An arginine on a helix, flanked by an aspartate and a glutamate, was the most distinctive residue of the site on this target, a YozE SAM-like domain-containing protein from Bacillales. The binder was an antibody Fv. Every structure and outcome described here came from computation, and none from experiment.

Target sequence: MLTYKEWLLKFINVDLPIGDIAKEVSVDPNFPNVKDYESIFSYLEGNHTSDSFMRVFEYSYKMYFDSTQK

Starting design: VH: QVQLQQSGPRLVRPSQTLSLTCAISGDSISKDFSILSWIRQSPSRGLEWLGRTRYFPKWYNDYAVSVKSRITVNPDTSRNQFTLQLNSVTPEDTALYYCARKERRYENRRKLGVYWGQGTLVTVSS VL: QSALTQPASVSGSPGQSITISCTGTSSDIGSVGPVSWYQQHPDKAPKVLLYEVSKRPSGVSSRFSGSKSGNTASLTISGLQAEDQADYHCSSLTSDGKEVFGGGTKLTVL

Co-folded model of the target and the binder:
């Protein structure tokens, strides 16, 4: 089963906000390659991630969760 | 419209447990990615963040170091409310207590939503 | 002892501009964290004025602006009005998600 990062990178060429954050994630070597929300949220909060990024993250993580985790 | 309504005692004796309740109307307490917090305010310390609970896909808690050994924040989805418990109180815990909710909404023109309760003044004395 | 330092009070006359400073004591707080500003009138809960240093929520007047230089964030109120008389608090978020507040600033409109 895909991690959030692996799932997100499939959208890297989409001309929408999800593609923008996929591009940012693709160049971040420290971005957690995990499934759980808590680890990714803590990483993003610890890096003082912008409100704009966090909005897209929350929306896309919900999509990832609904599509891959029951 | 989201509203937060606080309730709880105004006087608590030293060494007892302070318990406050924050009821939410207009939306579910378990809305994805919501952050529910307790903050207090006193003349000597100003505003002081005590802790939060966060929902997704289950509840997670974070607490201020200064109260970590004495605090519990509990969500109650069946009553659409969340509570603060602060054990072993002293007069230093006398303060105006607030609950708050932060959320992001993904829409055109979306802004950070921050909602506060009305405040509950709690005095800790003999 | 607050991790964020604000002046205890500031004053100004109607129509003037005033600035309230908020200075962090470490790289985890103040200078690198997202700074928020709150306005609090007597007997009222705080209301957010700015977040992420300079972003203004819907419904907040453009007279309120924010900036940051080094470890110091600033709230500027232009065209000062009587209703601006209130307490002003800054806050920041540590890397582990804990919120910290400044000591607060009482603004008096003369």
């Amino acid at each position: 089963m895909l991690t959030y990062k692996e799932w997100l990178l499939k959208f890297i060429n989409v001309d929408l906000p999800i593609g923008d954050i996929a591009k940012e994630v693709s160049v971040d070597p420290n971005f957690p390659n995990v499934k759980d929300y808590e680890s990714i949220f803590s990483y993003l909060e610890g890096n003082h991630t912008s409100d704009s990024f966090m909005r897209v993250f929350e929306y896309s993580y919900k999509m990832y969760f609904d599509s891959t985790q029951k | 419209q989201v509203q937060l309504q606080q309730s709880g005692p105004r006087l608590v004796r030293p060494s007892q447990t302070l318990s406050l309740t924050c009821a939410i109307s207009g939306d579910s307490i378990s809305k994805d990615f919501s952050i529910l917090s307790w903050i207090r305010q006193s003349p000597s310390r100003g505003l002081e963040w005590l802790g939060r609970t966060r929902y997704f896909p289950k509840w997670y808690n974070d607490y201020a170091v200064s109260v970590k050994s004495r605090i519990t924040v509990n969500p109650d989805t069946s009553r659409n409310q969340f509570t603060l418990q602060l054990n072993s109180v002293t007069p230093e815990d006398t303060a105006l207590y607030y609950c708050a909710r932060k959320e992001r909404r993904y829409e055109n023109r979306r802004k950070l939503g921050v909602y506060w309760g009305q405040g509950t003044l709690v005095t800790v004395s003999s | 002892q607050s991790a964020l330092t604000q002046p205890a009070s500031v004053s100004g006359s109607p129509g003037q501009s005033i600035t309230i400073s908020c200075t962090g004591t470490s790289s985890d707080i103040g200078s690198v964290g997202p700074v928020s500003w709150y306005q609090q009138h007597p007997d009222k809960a705080p209301k957010v004025l700015l977040y992420e240093v300079s972003k203004r929520p819907s419904g907040v007047s453009s007279r309120f602006s924010g900036s940051k230089s080094g470890n110091t964030a600033s709230l500027t109120i232009s065209g000062l009005q009587a209703e601006d008389q209130a307490d002003y608090h800054c806050s920041s978020l540590t890397s582990d998600g804990k919120e910290v507040f400044g000591g607060g600033t009482k603004l008096t409109v003369l």

Residues were numbered sequentially along each chain, not by an antibody scheme.

## Variant 1: heavy-chain Asn108

Aspartate went in place of heavy-chain Asn108, a CDR-H3 residue with no consistent target contact. The variant ranked better, and the edit was kept. Asp108 only grazed target Arg55, but the backbones of heavy-chain Arg105, Arg109 and Lys111 gained hydrogen bonds to that arginine. A negative charge may have helped this basic loop settle around it.

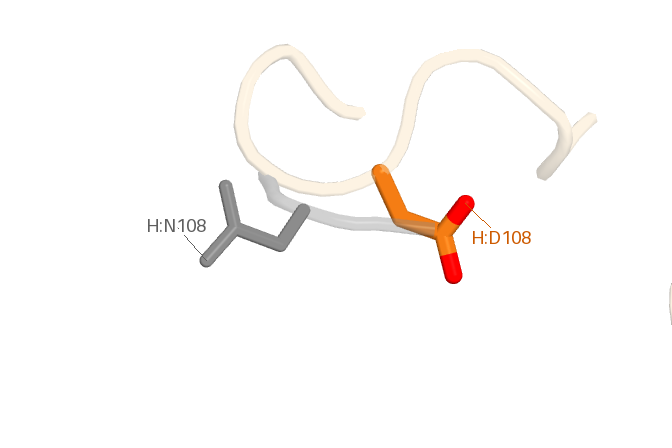
Aspartate in place of heavy-chain Asn108, with the old side chain gray, the new one orange and no target residue (otherwise blue) near enough to draw. In every panel, a dashed line is a polar contact in that particular model; a bond that most other predictions lack is treated as absent in the text.

## Variant 2: light-chain Gly97

Phenylalanine went in place of light-chain Gly97, which brushed target Glu45 from CDR-L3. Predicted binding was far weaker, and glycine stayed. No reliable pose emerged, so poor accommodation of the large nonpolar ring was only a possible explanation.

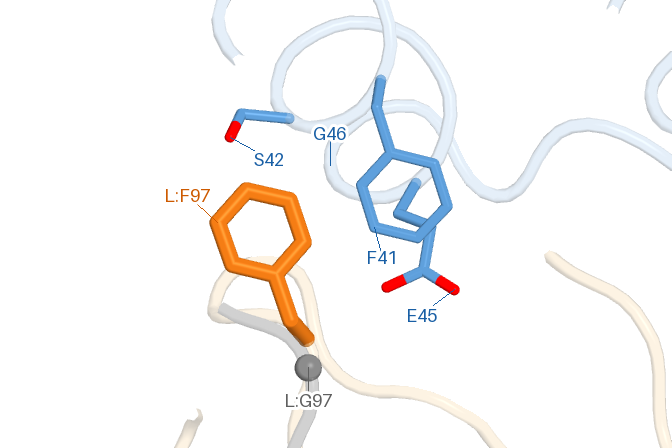
Phenylalanine in place of light-chain Gly97, with target Phe41, Ser42, Glu45 and Gly46.

## Variant 3: heavy-chain Pro57

In CDR-H2, serine was tried in place of heavy-chain Pro57, which rested against target Phe65. The edit was predicted to be advantageous and was carried forward. Serine hardly reached Phe65, but heavy-chain Tyr60 gained packing against target Tyr37. Removing proline's backbone constraint perhaps let the loop adjust.

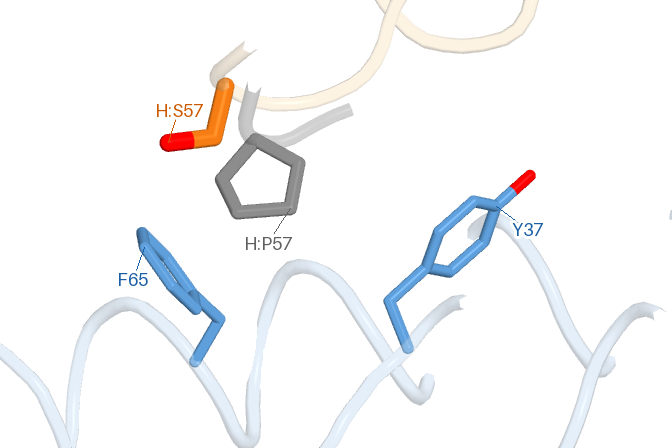
Serine in place of heavy-chain Pro57, with target Tyr37 and Phe65.

## Variant 4: light-chain Leu93

Glutamate went in place of light-chain Leu93, a CDR-L3 residue that lay against target Glu45 and made a backbone hydrogen bond to target His48. The variant ranked far worse and was dropped. It could not be placed confidently, plausibly because the new carboxylate repelled Glu45.

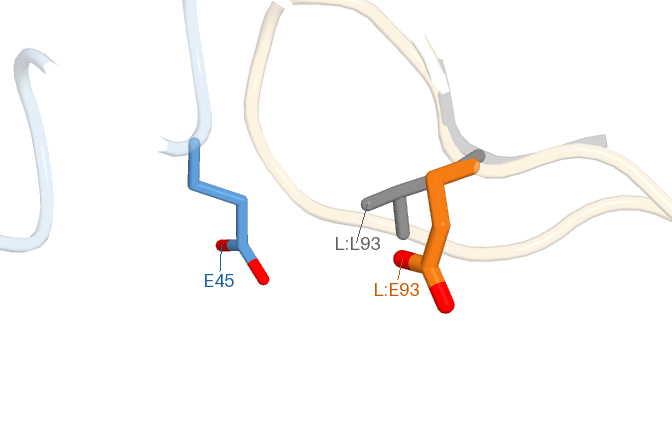
Glutamate in place of light-chain Leu93, overlaid on the earlier pose, with target Glu45.

## Variant 5: heavy-chain Arg104

Glutamate went in place of heavy-chain Arg104 in CDR-H3. The arginine had formed salt bridges with target Asp51 and Glu58 and lain along target Met54 and Arg55. Predicted affinity was far lower, so arginine stayed. The pose was uncertain, but reversing the charge probably turned attraction to both acids into repulsion.

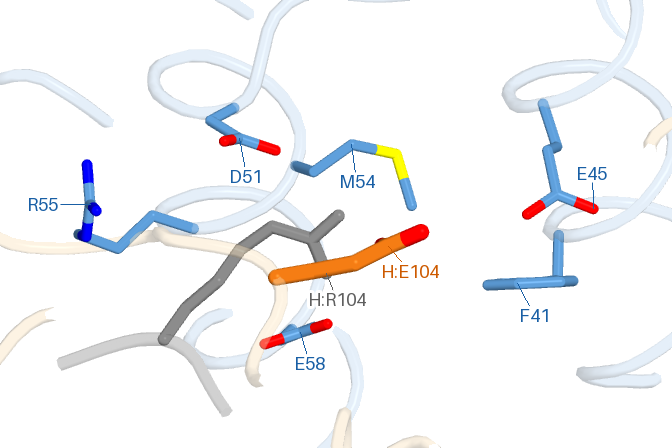
Glutamate in place of heavy-chain Arg104, overlaid on the earlier pose, with target Asp51, Met54, Arg55 and Glu58.

## Variant 6: light-chain Tyr51

Asparagine was tried in place of light-chain Tyr51, a framework residue pressed against target Asp51. This variant was predicted to bind worse and was set aside. Asparagine made no lasting contact, and the backbone hydrogen bonds from heavy-chain Arg105, Arg109 and Lys111 to target Arg55 disappeared. The ring may therefore have supported CDR-H3 as well.

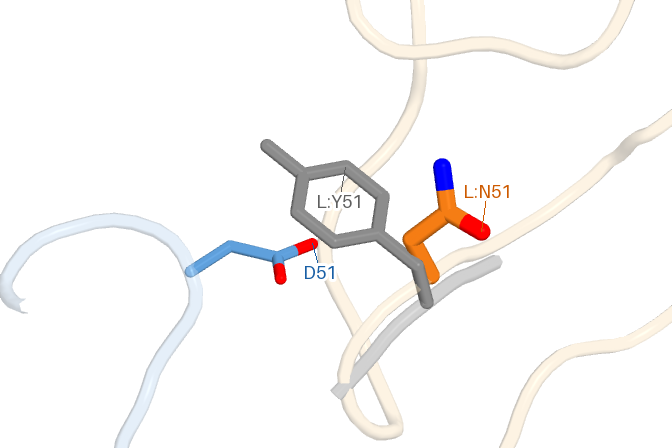
Asparagine in place of light-chain Tyr51, with target Asp51.

## Variant 7: heavy-chain Phe33

In CDR-H1, tryptophan went in place of heavy-chain Phe33, which nestled against target Tyr37, Glu58 and Lys62. The edit was predicted to be severely damaging and was rejected. No trustworthy pose resulted. The larger indole may not have fitted the space that held the phenyl ring.

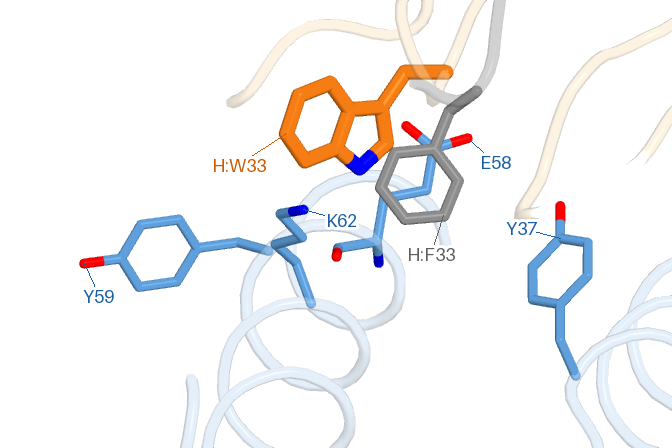
Tryptophan in place of heavy-chain Phe33, overlaid on the earlier pose, with target Tyr37, Glu58, Tyr59 and Lys62.

## Variant 8: CDR-H2 and CDR-L1

This variant carried lysine in place of heavy-chain Arg54, asparagine in place of light-chain Gly33 and alanine in place of light-chain Pro34. Arg54 had formed a salt bridge with target Glu38 and leaned on target Phe41. Both light-chain residues had engaged target His48, Gly33 by a backbone hydrogen bond and Pro34 by packing.

The combination ranked worse, and none of it was kept. Lysine preserved both of arginine's contacts, whereas Asn33 only skimmed His48 and Ala34 lost steady contact. That suggested a loosened hold on His48, although no edit was tested alone.

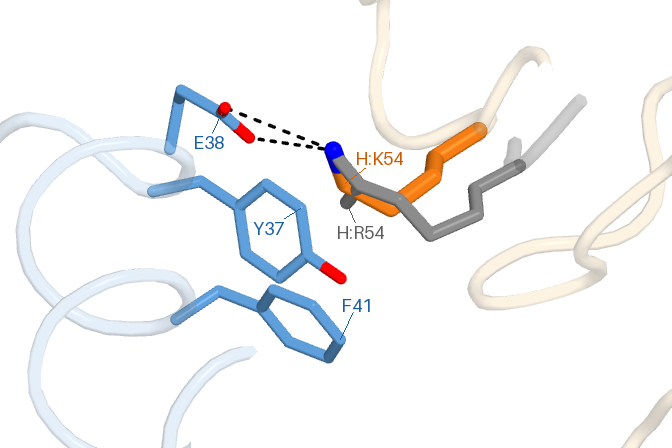
Lysine in place of heavy-chain Arg54, with target Tyr37, Glu38 and Phe41.

## Variant 9: heavy-chain Leu112

Asparagine went in place of heavy-chain Leu112, a CDR-H3 residue just within reach of target Asp51. Predicted binding was weaker, and leucine remained. Asn112 grazed target Arg55, while heavy-chain Arg109 and Lys111 lost their backbone hydrogen bonds to it. Arg109 instead lay against Arg55, bringing like charges together. Light-chain Tyr51 also lost its packing on Asp51, although heavy-chain Asp32 gained packing on target Lys62. Leucine had probably helped shape the loop.

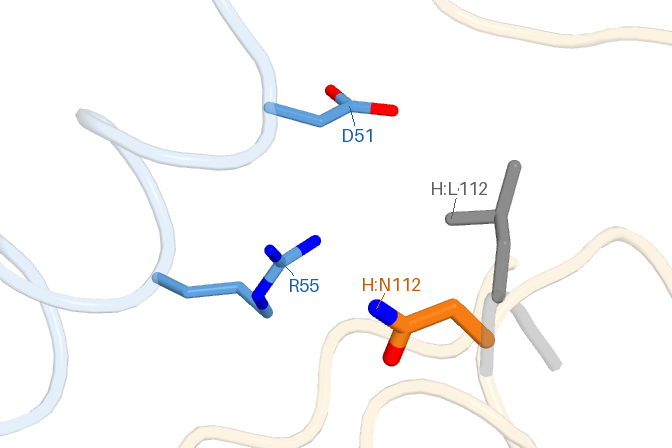
Asparagine in place of heavy-chain Leu112, with target Asp51 and Arg55.

## Variant 10: CDR-H2, CDR-H3 and CDR-L3

The edits were tryptophan in place of heavy-chain Phe56, aspartate in place of heavy-chain Arg105 and tyrosine in place of light-chain Ser95. Phe56 had sat against target Tyr37, Tyr61 and Phe65, and the Arg105 backbone had hydrogen-bonded to target Arg55. Ser95 had lightly touched target Glu45, Gly46 and His48.

The variant was predicted to bind far worse and was discarded. It adopted a different pose, in which Trp56 kept the aromatic contacts and also met target Lys62, Asp105 had no steady partner, and Tyr95 reached target Thr3, Val34 and Lys35. The shift could not be assigned to any one edit.

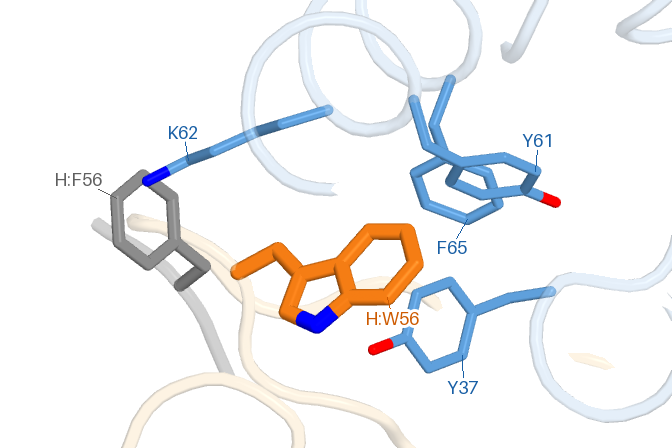
Tryptophan in place of heavy-chain Phe56, with the old binder overlaid on the new pose and target Tyr37, Tyr61, Lys62 and Phe65 drawn.

## Variant 11: CDR-H2, CDR-H3 and CDR-L1

Glutamine went in place of heavy-chain Arg54, serine in place of heavy-chain Arg105 and asparagine in place of light-chain Gly33. Arg54 had engaged target Glu38 and Phe41, while the other two had made backbone hydrogen bonds to target Arg55 and His48, respectively.

Predicted affinity was far lower, and the edits were dropped. No dependable pose was found. Losing the charge that paired with Glu38 was a plausible cause, but the edits' effects could not be separated.

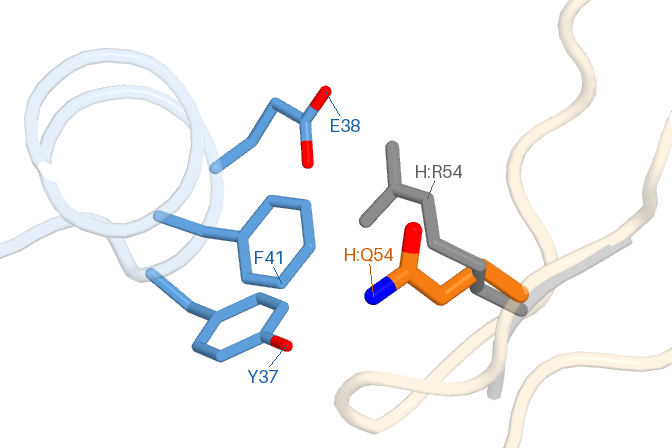
Glutamine in place of heavy-chain Arg54, overlaid on the earlier pose, with target Tyr37, Glu38 and Phe41.

## Variant 12: CDR-H3 and CDR-L3

This variant carried tyrosine in place of heavy-chain Arg105, aspartate in place of heavy-chain Lys111 and histidine in place of light-chain Gly97. Both heavy-chain residues had made backbone hydrogen bonds to target Arg55, and Gly97 had brushed target Glu45.

It ranked better and became the best design so far. Both backbone bonds survived, while His97 packed against target Ser42 and Glu45 and hydrogen-bonded to Glu45, which a phenylalanine ring could not have done. A less positive CDR-H3 may also have suited Arg55, though this variant alone could not divide the credit.

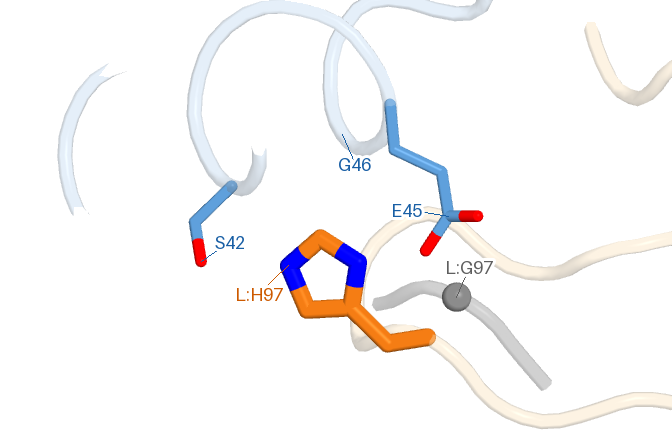
Histidine in place of light-chain Gly97, with target Ser42, Glu45 and Gly46.

## Variant 13: heavy-chain Arg104

Aspartate went in place of heavy-chain Arg104, which still bridged target Asp51 and Glu58 and lay along Met54 and Arg55. The edit was predicted to be severely damaging and was not kept. Asp104 sat near the like charge of Glu58, with neither salt bridge remaining. Heavy-chain Asp111 also lost its bond to Arg55, and light-chain Tyr51 its packing on Asp51. As with glutamate, charge reversal was the likely cause.

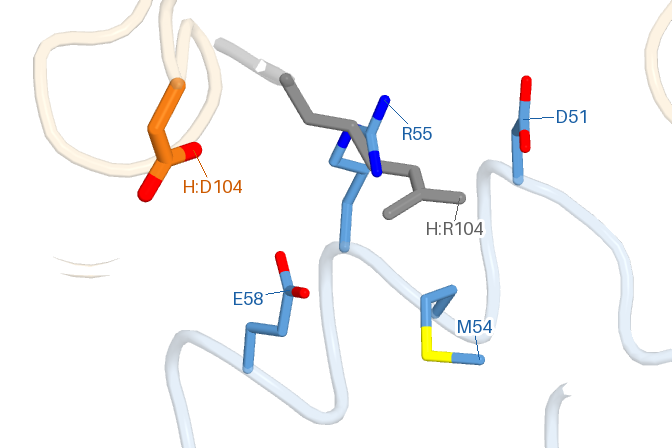
Aspartate in place of heavy-chain Arg104, with target Asp51, Met54, Arg55 and Glu58.

## Variant 14: light-chain His97

Glycine returned in place of light-chain His97, which had contacted target Ser42 and Glu45. Predicted binding was weaker, so histidine stayed. Glycine scarcely reached Glu45 and made no hydrogen bond to it. This reversal isolated a contribution from histidine, probably its packing and polar contact, but left the value of heavy-chain Tyr105 and Asp111 unresolved.

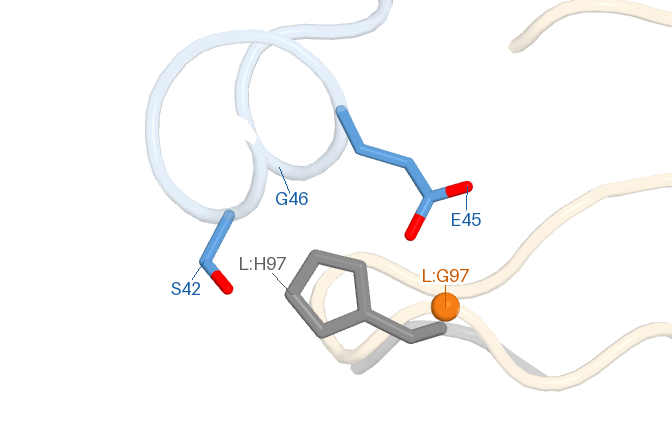
Glycine in place of light-chain His97, with target Ser42, Glu45 and Gly46.

## Variant 15: heavy-chain Tyr106

Tryptophan went in place of heavy-chain Tyr106, a CDR-H3 residue resting on target Arg55, Val56 and Tyr59. The edit was predicted to be tolerated, ranking about the same, and tyrosine was retained. Tryptophan touched the same residues, suggesting room for either ring.

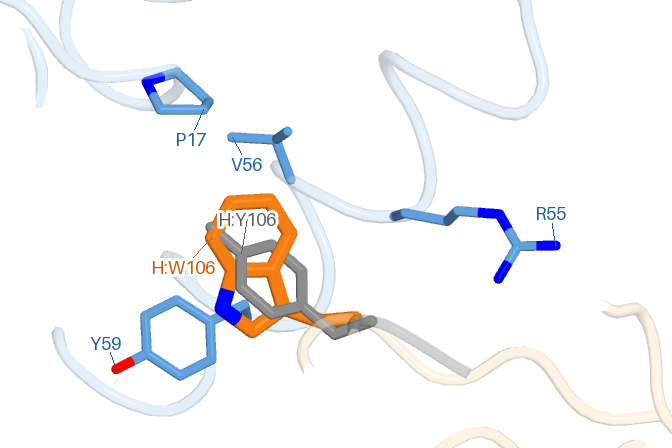
Tryptophan in place of heavy-chain Tyr106, with target Pro17, Arg55, Val56 and Tyr59.

## The final design

Variant 12 was the best overall, carrying heavy-chain Ser57, Tyr105, Asp108 and Asp111 and light-chain His97. It ranked far better than the start, and its interface was predicted with moderate confidence.

Final design: VH: QVQLQQSGPRLVRPSQTLSLTCAISGDSISKDFSILSWIRQSPSRGLEWLGRTRYFSKWYNDYAVSVKSRITVNPDTSRNQFTLQLNSVTPEDTALYYCARKERYYEDRRDLGVYWGQGTLVTVSS VL: QSALTQPASVSGSPGQSITISCTGTSSDIGSVGPVSWYQQHPDKAPKVLLYEVSKRPSGVSSRFSGSKSGNTASLTISGLQAEDQADYHCSSLTSDHKEVFGGGTKLTVL

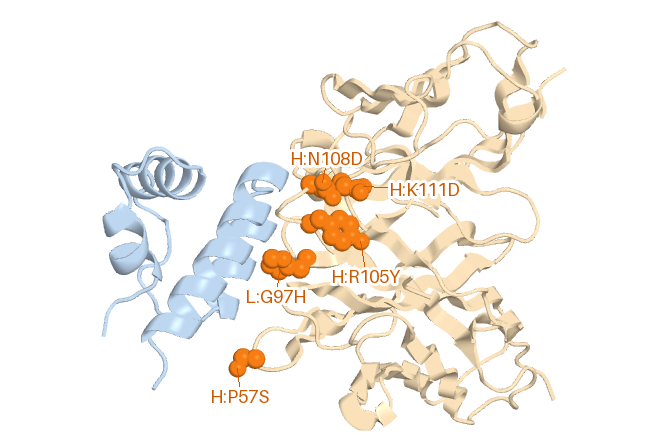
The final complex, with the target pale blue, the binder pale orange and side chains that differ from the start as orange spheres.

The predictions favored positive side chains facing the target's acids, most clearly heavy-chain Arg104 between Asp51 and Glu58. Heavy-chain Arg54 and Arg52 paired with target Glu38 and Glu45, though neither was edited alone. Around target Arg55, they favored CDR-H3 backbone hydrogen bonds, apparently supported by heavy-chain Asp108 and Leu112 and light-chain Tyr51.

Aromatic rings at heavy-chain positions 33, 56 and 106 supplied packing, with phenylalanine preferred to tryptophan at 33 and either tyrosine or tryptophan accepted at 106. Serine was favored over proline at heavy-chain 57, and a hydrogen-bonding histidine at light-chain 97. The predictions argued against acids at heavy-chain 104 or light-chain 93, phenylalanine at light-chain 97, and asparagine at light-chain 51 or heavy-chain 112.